A tryptophan on a helix was the most distinctive residue of this site, a large aromatic ring close to a glutamate and a pair of serines. Our target was a DUF4242 domain-containing protein from Gammaproteobacteria incertae sedis, possibly just one domain of it, and the binder was an antibody Fv. Every structure and outcome you will meet came from computation, with no assay behind it.

Here is the target: MYVAIRHEISDSNAFWEKASSFVIPPDIKLLYSFPNQDGAKGNCLWEAESVAAVKKFVEGNLGQFSINEYYEVNPNNSIGIQ

And here is the starting antibody: VH: QVQLVQSGAEVKKPGASVKVSCKASGYLSLFASIHWVRQAPGQGLEYMGWIFLYNGATNYAQKFQGRVTMTRDTSISTVYMEVRRLRSDDTAVYYCATLQQYNFVWGQGTLVTVSS VL: DIVMTQSPSSLSASVGDRVTITCRASQNIDNRLHWYQHEPGKAPKLLIYAATYLEGGVTSRFSGSGSGTDFTLTISTLQPEDFATYYCLQFYETPFTFGGGTKVDIK

Computed backbone of the complex, before any changes:
């Protein structure tokens, strides 16, 4: 399944610094990461078995630097995935 | 695919310093870090630390704090790792690496020899 | 820094033997451990990621187990190409740390 995340990043330097140095576990896969120009916002797309798996990882590593909205993507009505 | 190409082998005397370069070819996001690992002859792998390309922030393993400096020049996609006050036990192959998901992409290694 | 204690530091074995190698972490690292195979003069080769997952293209003779603080790499039937040095690496937090390595030699 696919999980989209919208990041509102309160500490851009800390967020992206931490993101650059951790290793993604094998049960989830980062497909796309779209930071805005100053890195205070980001959108990501993940492939995973559940929203909970992605949320656990992202909140555990980055949640102190951001407010994150998670939702399951409908792949049948999407363009650019599958 | 990103490739990391390191500068050539160096021979130094104790007390000197060495600066090893690591140049990325292909695409590498500025929101990536370059990690450094070394291996002395007959010894294990040692993690040295990392530099974040976007802002130059560094994190050094405790053993190397105070003697190692990492810098970057994003205009030429190059990172530098400098070891000061070299000792004979700093003789090693030094590797740069960057993470692609859970796996490192490694540079080819740079042999630094410290001898009188 | 998280200390990784790897044992044994070396072992001698024959082709066909079952080999086990262990790493102990100084704190809980969940499953955030890789196993590497390393030959001098080459970059480390990833074998097992996240404690238990076999890397693509790696023979199924290799397996990993454990979580928390205690981890094991197993080679079920040692082959001539498996005589190398093996390292664990924790990736729970930076700075990352390697175990001390295990050299597997021909008996």
């Amino acid at each position: 399944m696919y999980v989209a995340i919208r990041h509102e990043i309160s500490d851009s330097n800390a967020f992206w610094e931490k993101a650059s140095s951790f290793v993604i576990p094998p049960d989830i896969k980062l497909l796309y990461s779209f930071p805005n120009q100053d890195g205070a916002k980001g959108n990501c797309l993940w492939e995973a078995e559940s929203v909970a798996a992605v949320k656990k990882f992202v909140e555990g590593n980055l949640g102190q630097f951001s407010i994150n909205e998670y939702y399951e993507v409908n792949p049948n009505n999407s363009i650019g995935i599958q | 695919q990103v490739q990391l190409v390191q500068s050539g082998a160096e021979v130094k005397k104790p007390g000197a310093s060495v600066k090893v370069s690591c140049k990325a070819s292909g695409y590498l996001s500025l929101f990536a870090s370059i990690h450094w690992v070394r291996q002395a002859p007959g010894q294990g792998l040692e993690y040295m630390g990392w530099i974040f390309l976007y802002n130059g922030a560094t994190n050094y393993a405790q053993k190397f704090q105070g003697r190692v400096t990492m810098t970057r020049d994003t205009s030429i996609s190059t990172v530098y790792m400098e070891v000061r006050r070299l000792r004979s036990d700093d003789t090693a192959v030094y590797y740069c690496a960057t993470l692609q998901q859970y796996n490192f992409v490694w540079g080819q290694g740079t042999l630094v020899t410290v001898s009188s | 820094d998280i200390v990784m204690t790897q044992s044994p530091s070396s072992l001698s074995a024959s082709v066909g033997d079952r080999v086990t190698i262990t790493c102990r972490a100084s704190q809980n690292i969940d499953n955030r451990l890789h196993w590497y195979q390393h030959e001098p003069g080459k970059a480390p080769k990833l074998l097992i990621y996240a404690a238990t997952y076999l890397e693509g293209g790696v023979t199924s003779r290799f397996s990993g187990s454990g979580s928390g603080t205690d981890f094991t790499l197993t080679i079920s039937t040692l082959q001539p190409e498996d005589f190398a040095t093996y390292y664990c690496l924790q990736f729970y937090e930076t700075p990352f740390t390697f175990g001390g390595g295990t050299k597997v030699d021909i008996k």

Numbering ran sequentially along each chain. I will mark antibody residues VH or VL, so unmarked residues belong to the target. The tryptophan, W16, shared its helical stretch with N13, E17, S20 and S21. A loop followed, carrying F22, V23, I24 and P26, while L30 and P35 lay in strands. Each trial made replacements in the best design so far, which I will call the template.

Trial 1 was VH Y54N+Q101F with VL Y53V. In CDR-H2, VH Y54 had grazed N13, Q37 and D38. In CDR-H3, VH Q101 had lain against L30 and hydrogen-bonded to its backbone, while VL Y53, in CDR-L2, had rested on P26. With these replacements, the binder was predicted to bind worse. No reliable pose emerged. Phenylalanine could not have kept glutamine's side-chain hydrogen bond, though any of the three might have been responsible.

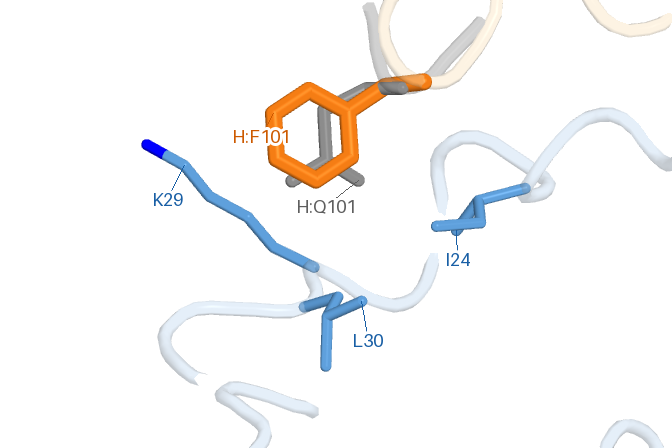
VH Q101F, laid onto the template's pose, near I24, K29 and L30, with the old side chain gray, the new one orange and target residues blue. Throughout, dashed lines are the polar contacts of just the one model drawn; some don't hold up in repeat predictions, and the text doesn't count them.

Trial 2 was VH F52M. This CDR-H2 phenylalanine had packed against W16, E17 and S20. The variant lost predicted affinity and could not be placed with confidence. Methionine kept the hydrophobic character, so I suspect the helix preferred a flat, rigid ring to a flexible chain.

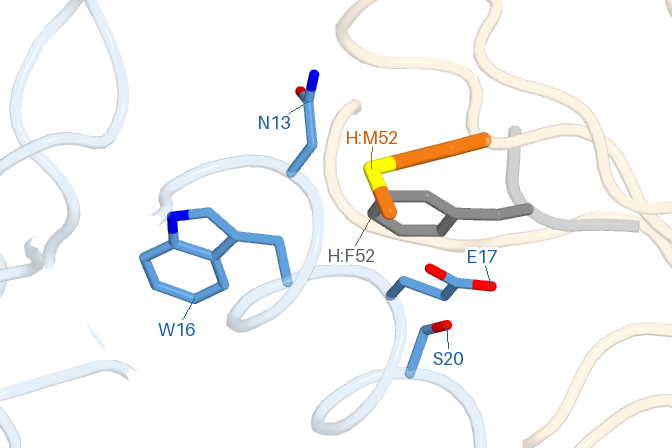
VH F52M with N13, W16, E17 and S20.

In trial 3, VL Y53M replaced the tyrosine resting on P26. The computed effect on binding was unfavorable, and the pose became uncertain. Aromatic faces stack well against proline rings, and methionine probably made a poor substitute.

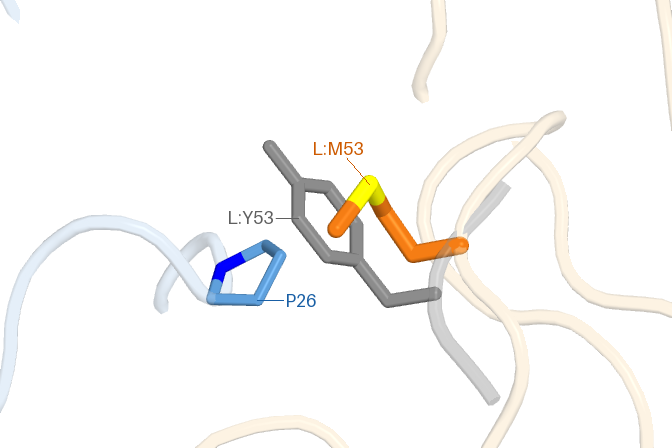
VL Y53M beside P26.

Trial 4 paired VH S33T with VL F91L. The CDR-H1 serine had touched S20 and hydrogen-bonded to it, and the CDR-L3 phenylalanine had packed on V23. Predicted affinity stood below the template's, with no trustworthy structure to inspect. Threonine's extra methyl may have crowded a close polar contact, or leucine may have covered V23 less well.

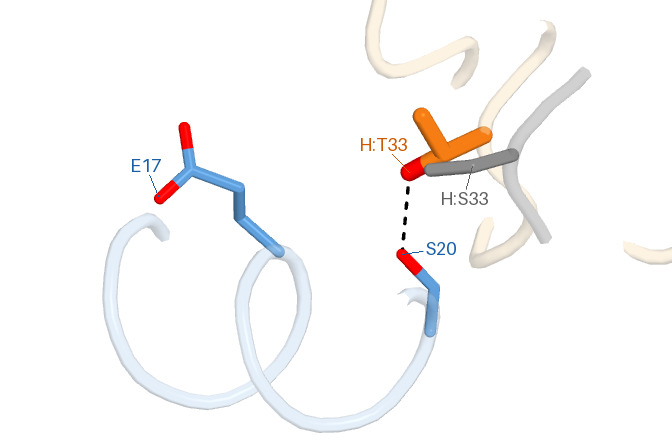
VH S33T near E17 and S20.

Trial 5, VL Y53W+F91W, enlarged the rings that had met P26 and V23. Once these were made, the binder was expected to bind worse. Its position on the target was unresolved. Both side chains stayed aromatic, so perhaps at least one indole was too bulky.

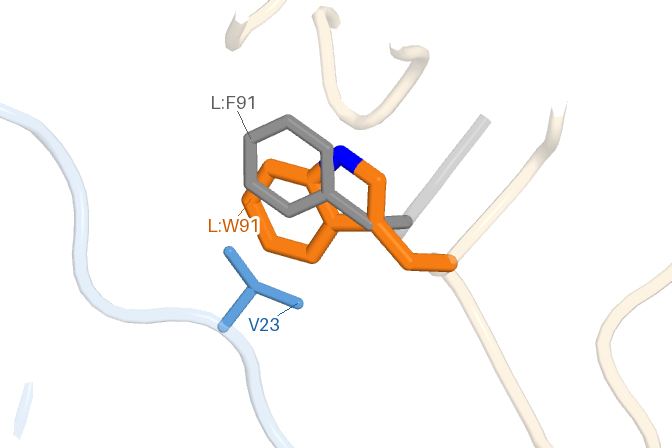
VL F91W beside V23.

Trial 6 tried VH F52H, at the ring lying against W16, E17 and S20. This variant lost affinity in the prediction, and gave no dependable pose. Histidine was flat too, but smaller and more polar. Together with the methionine result, that suggested a need for both ring shape and hydrophobicity.

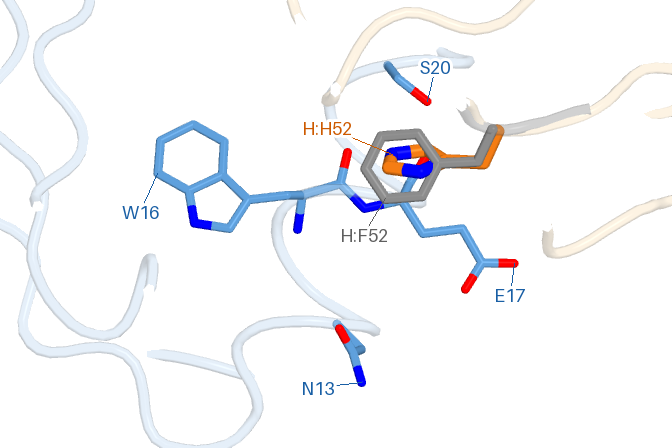
VH F52H, laid onto the template's pose, with N13, W16, E17 and S20.

Trial 7 was VH F31Y+H35N+Y102L. In CDR-H1, VH F31 had packed on W16 and P35, and VH H35 had just reached S20. In CDR-H3, VH Y102 had brushed V23 and I24. For modelled binding, the combination was unfavorable. Without a credible pose, I could not tell which replacement mattered.

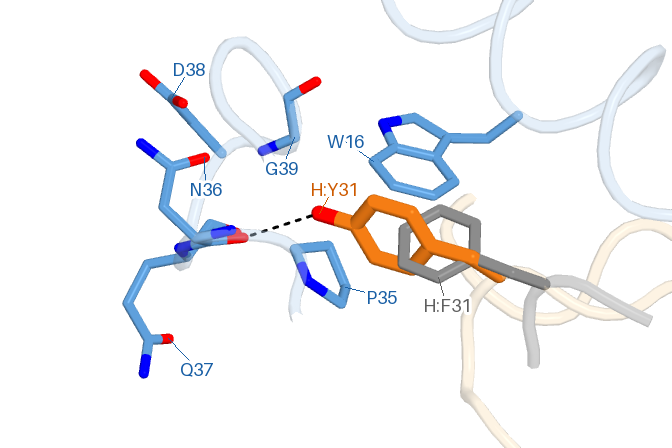
VH F31Y among W16, P35, N36, Q37, D38 and G39.

Trial 8 joined VH L99W to VL A50Y+Y53F. The CDR-H3 leucine had contacted V23, and both CDR-L2 residues had sat against P26. Expected affinity fell below that of the template, and no clear binding arrangement appeared. Two side chains had grown considerably, making crowding plausible, although the lost hydroxyl could also have counted.

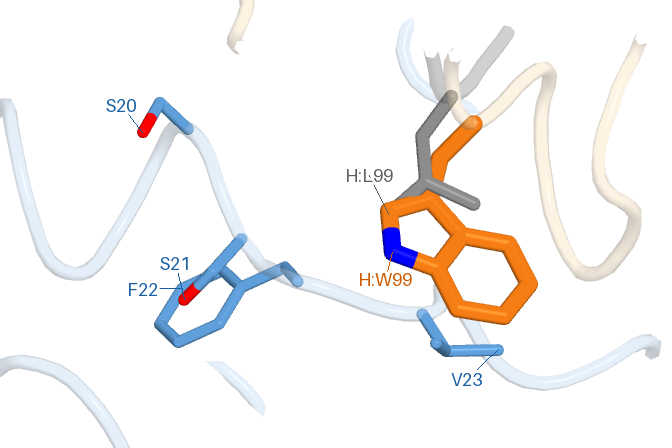
VH L99W with S20, S21, F22 and V23.

Trial 9 took VH F31Y alone, at the ring touching W16 and P35. With this replacement, the binder was predicted to bind better, and it became the template. Tyrosine kept the same partners, so the contacts did not explain the gain; perhaps its hydroxyl suited a partly exposed edge. The loss in trial 7 now pointed toward VH H35N, VH Y102L or the combination.

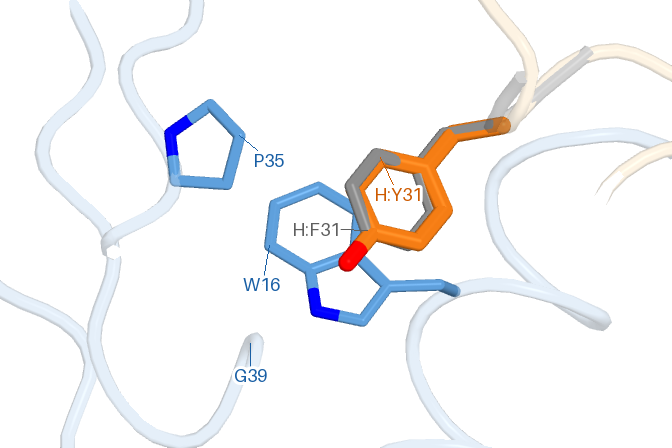
VH F31Y with W16, P35 and G39.

Trial 10 was VH W50K+Q101W. In the new template, VH W50 of CDR-H2 had packed on E17. VH Q101 had kept its hold on L30 and also made a backbone-to-backbone hydrogen bond with I24. The variant lost a great deal of predicted affinity, and its pose was unreliable. You might have expected lysine to pair with E17, but any such attraction apparently could not offset losing a broad ring, the glutamine amide, or both.

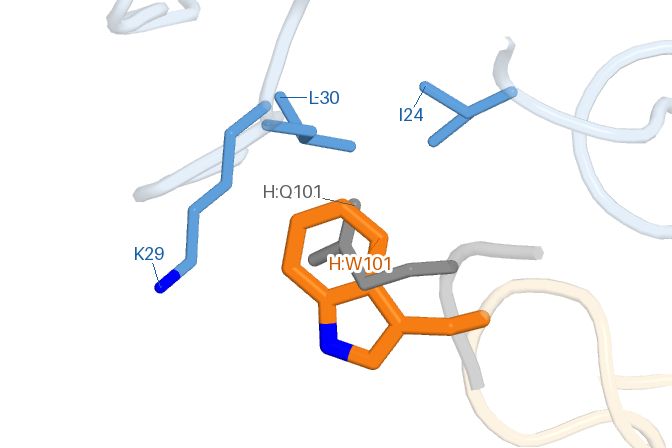
VH Q101W near I24, K29 and L30.

Trial 11, VL Y49E, changed a framework tyrosine that had lain against P26. The computed effect on binding was about neutral, so the template stayed. Glutamate still packed on P26, presumably through its methylene groups, and VH L99 gained contact with F22. Evidently this side of the proline could do without a ring.

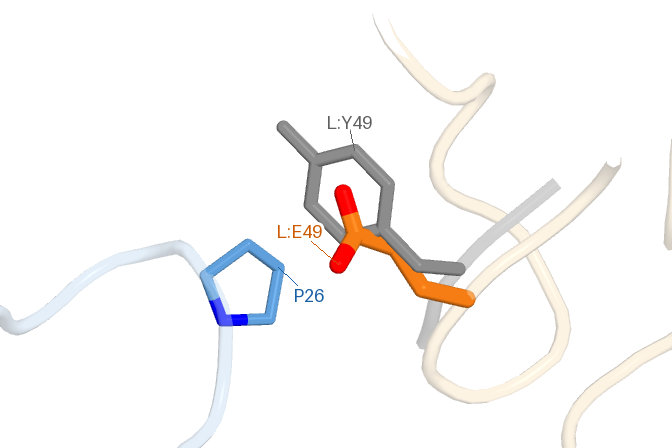
VL Y49E beside P26.

Trial 12 was VH L99F, where leucine now touched S21 and V23. Predicted affinity stood far below the template's, and the antibody had no convincing placement. As with the tryptophan in trial 8, an aromatic ring may have overfilled the space beside the loop.

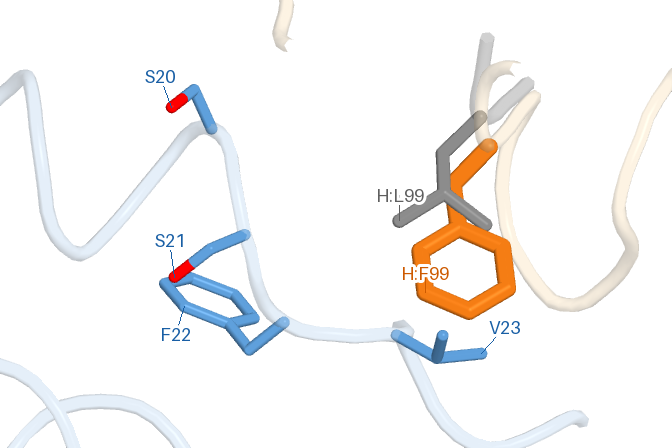
VH L99F with S20, S21, F22 and V23.

Trial 13 combined VH F52L with VL F91I, replacing the ring against W16, E17 and S20 and the ring against V23. With both made, the binder was expected to bind far worse. The complex could not be modelled reliably. Giving up flat surfaces fitted the earlier losses at these positions, though the blame could not be divided.

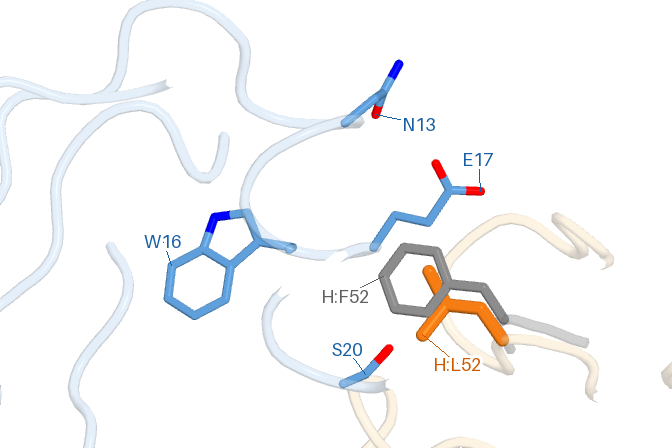
VH F52L with N13, W16, E17 and S20.

Trial 14 was VH N55D+Y102W. The CDR-H2 asparagine had lightly touched N13 and E17, and the tyrosine had skimmed V23 and I24. The variant's computed affinity dropped sharply, leaving no secure pose. Aspartate may have been repelled by E17, or tryptophan may have disturbed CDR-H3.

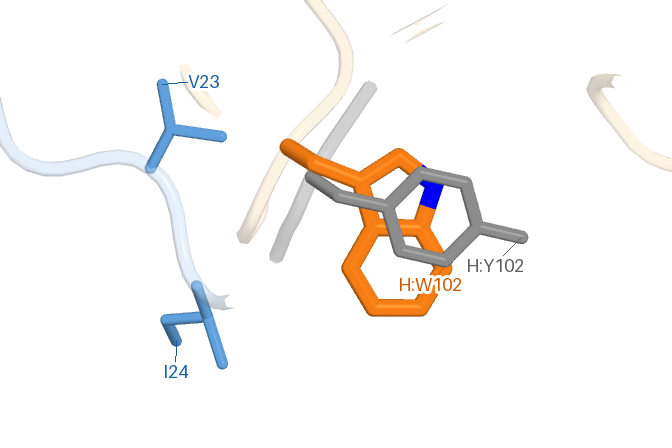
VH Y102W near V23 and I24.

Trial 15 paired VH F52Y with VL A50L. The phenylalanine had covered W16, E17 and S20, and the alanine had met P26. The predicted effect was strongly unfavorable, and the binding mode was left in doubt. An added hydroxyl might not have fitted against the helix, or leucine might have crowded the proline.

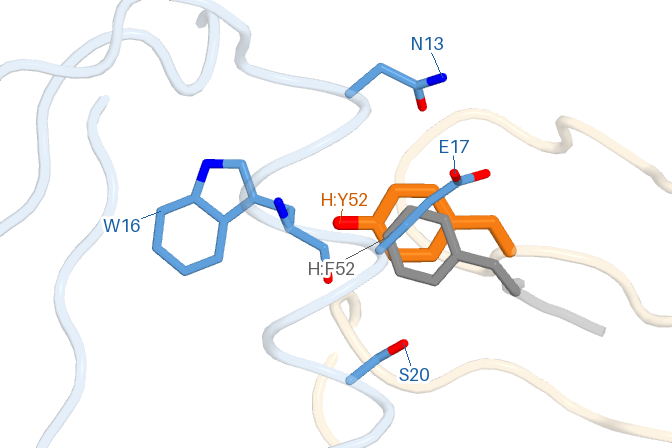
VH F52Y with N13, W16, E17 and S20.

Trial 16 was VH L99I with VL T52S. The leucine had packed on S21 and V23, while the CDR-L2 threonine had made no steady contact. Modelled affinity rose above the template's, and both replacements were carried forward. Isoleucine kept the same partners, and serine stayed clear of the target. Shifting the branch without adding bulk may have improved the fit, but neither replacement was tested alone.

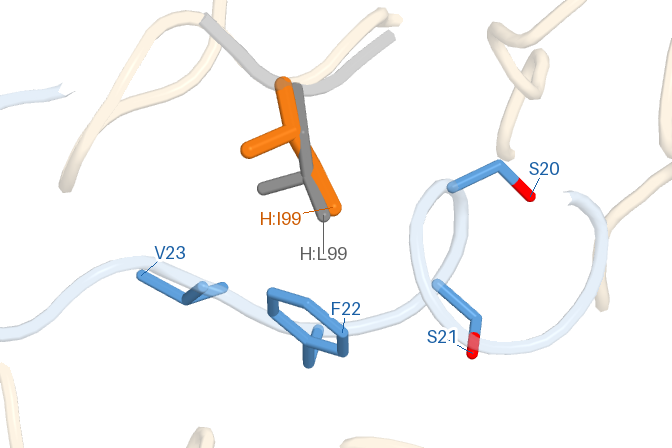
VH L99I with S20, S21, F22 and V23.

Trial 17 was VH N55T+A57S, both in CDR-H2. The asparagine had only grazed N13 and E17, and the alanine had barely reached E17. With this pair, the binder was predicted to bind better, giving a new template. VH T55 packed on N13, VH S57 hydrogen-bonded to E17, and VH I99 added contact with F22. A hydroxyl is a natural partner for a carboxylate, and the pair probably helped by turning glancing contacts into firm ones.

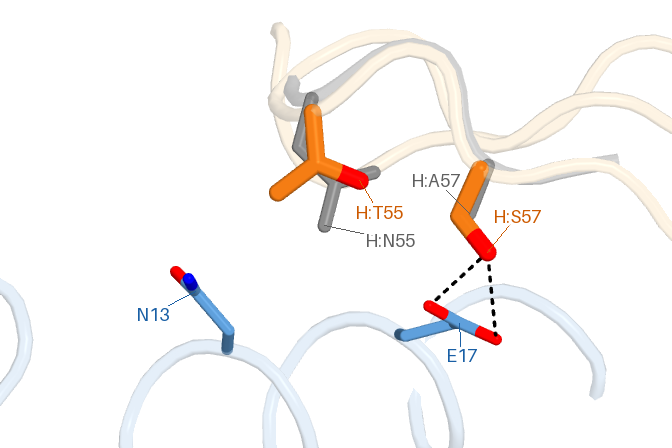
VH N55T+A57S with N13 and E17.

Trial 18 was VL N31D+R32K+F91Y. In CDR-L1, VL N31 had lacked any steady contact and VL R32 had brushed F57, while VL F91 had packed on V23. The variant gained predicted affinity and became the template. VL Y91 still met V23, neither VL D31 nor VL K32 held a lasting contact, and VL F96 lost its packing on V23. These contacts did not account for the gain, although tyrosine preserved the ring size that leucine, isoleucine and tryptophan had altered.

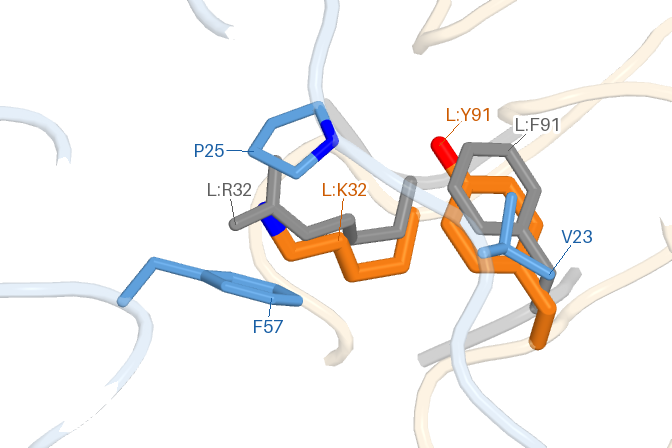
VL R32K+F91Y with V23, P25 and F57.

That design was the best overall, carrying VH F31Y+N55T+A57S+L99I and VL N31D+R32K+T52S+F91Y. Its modelled interface was confident, and it was predicted to bind far better than the starting antibody.

Here is its sequence: VH: QVQLVQSGAEVKKPGASVKVSCKASGYLSLYASIHWVRQAPGQGLEYMGWIFLYTGSTNYAQKFQGRVTMTRDTSISTVYMEVRRLRSDDTAVYYCATIQQYNFVWGQGTLVTVSS VL: DIVMTQSPSSLSASVGDRVTITCRASQNIDDKLHWYQHEPGKAPKLLIYAASYLEGGVTSRFSGSGSGTDFTLTISTLQPEDFATYYCLQYYETPFTFGGGTKVDIK

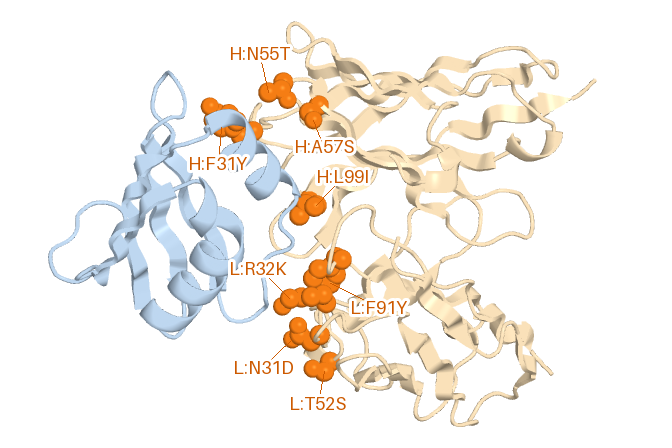
The final complex, with the target pale blue, the binder pale orange and side chains that differ from the start as orange spheres.

So what did this target want? Along the helix, the predictions favored aromatic cover: tyrosine at VH 31 against W16 and P35, tryptophan at VH 50 against E17 and S21, and phenylalanine at VH 52, where every alternative tried was in a losing design. Around those rings they favored small hydroxyl side chains, with VH S33 bonding to the backbone of S20, VH S57 bonding to E17 and VH T55 resting on N13.

Along the loop, they favored isoleucine at VH 99 against S21, F22 and V23, a single aromatic ring at VL 91, and glutamine at VH 101, bonded to the backbones of I24 and L30. P26 was best served by a small VL A50 and the ring of VL Y53, while VL 49 tolerated glutamate.

The clearest things to avoid, each predicted to weaken binding alone, were methionine or histidine at VH 52, methionine at VL 53 and phenylalanine at VH 99. Combined replacements also cautioned against bulk at VL 50, losing the amide of VH Q101 and putting negative charge near E17. On the whole, the predictions favored keeping the central rings and making small adjustments around them.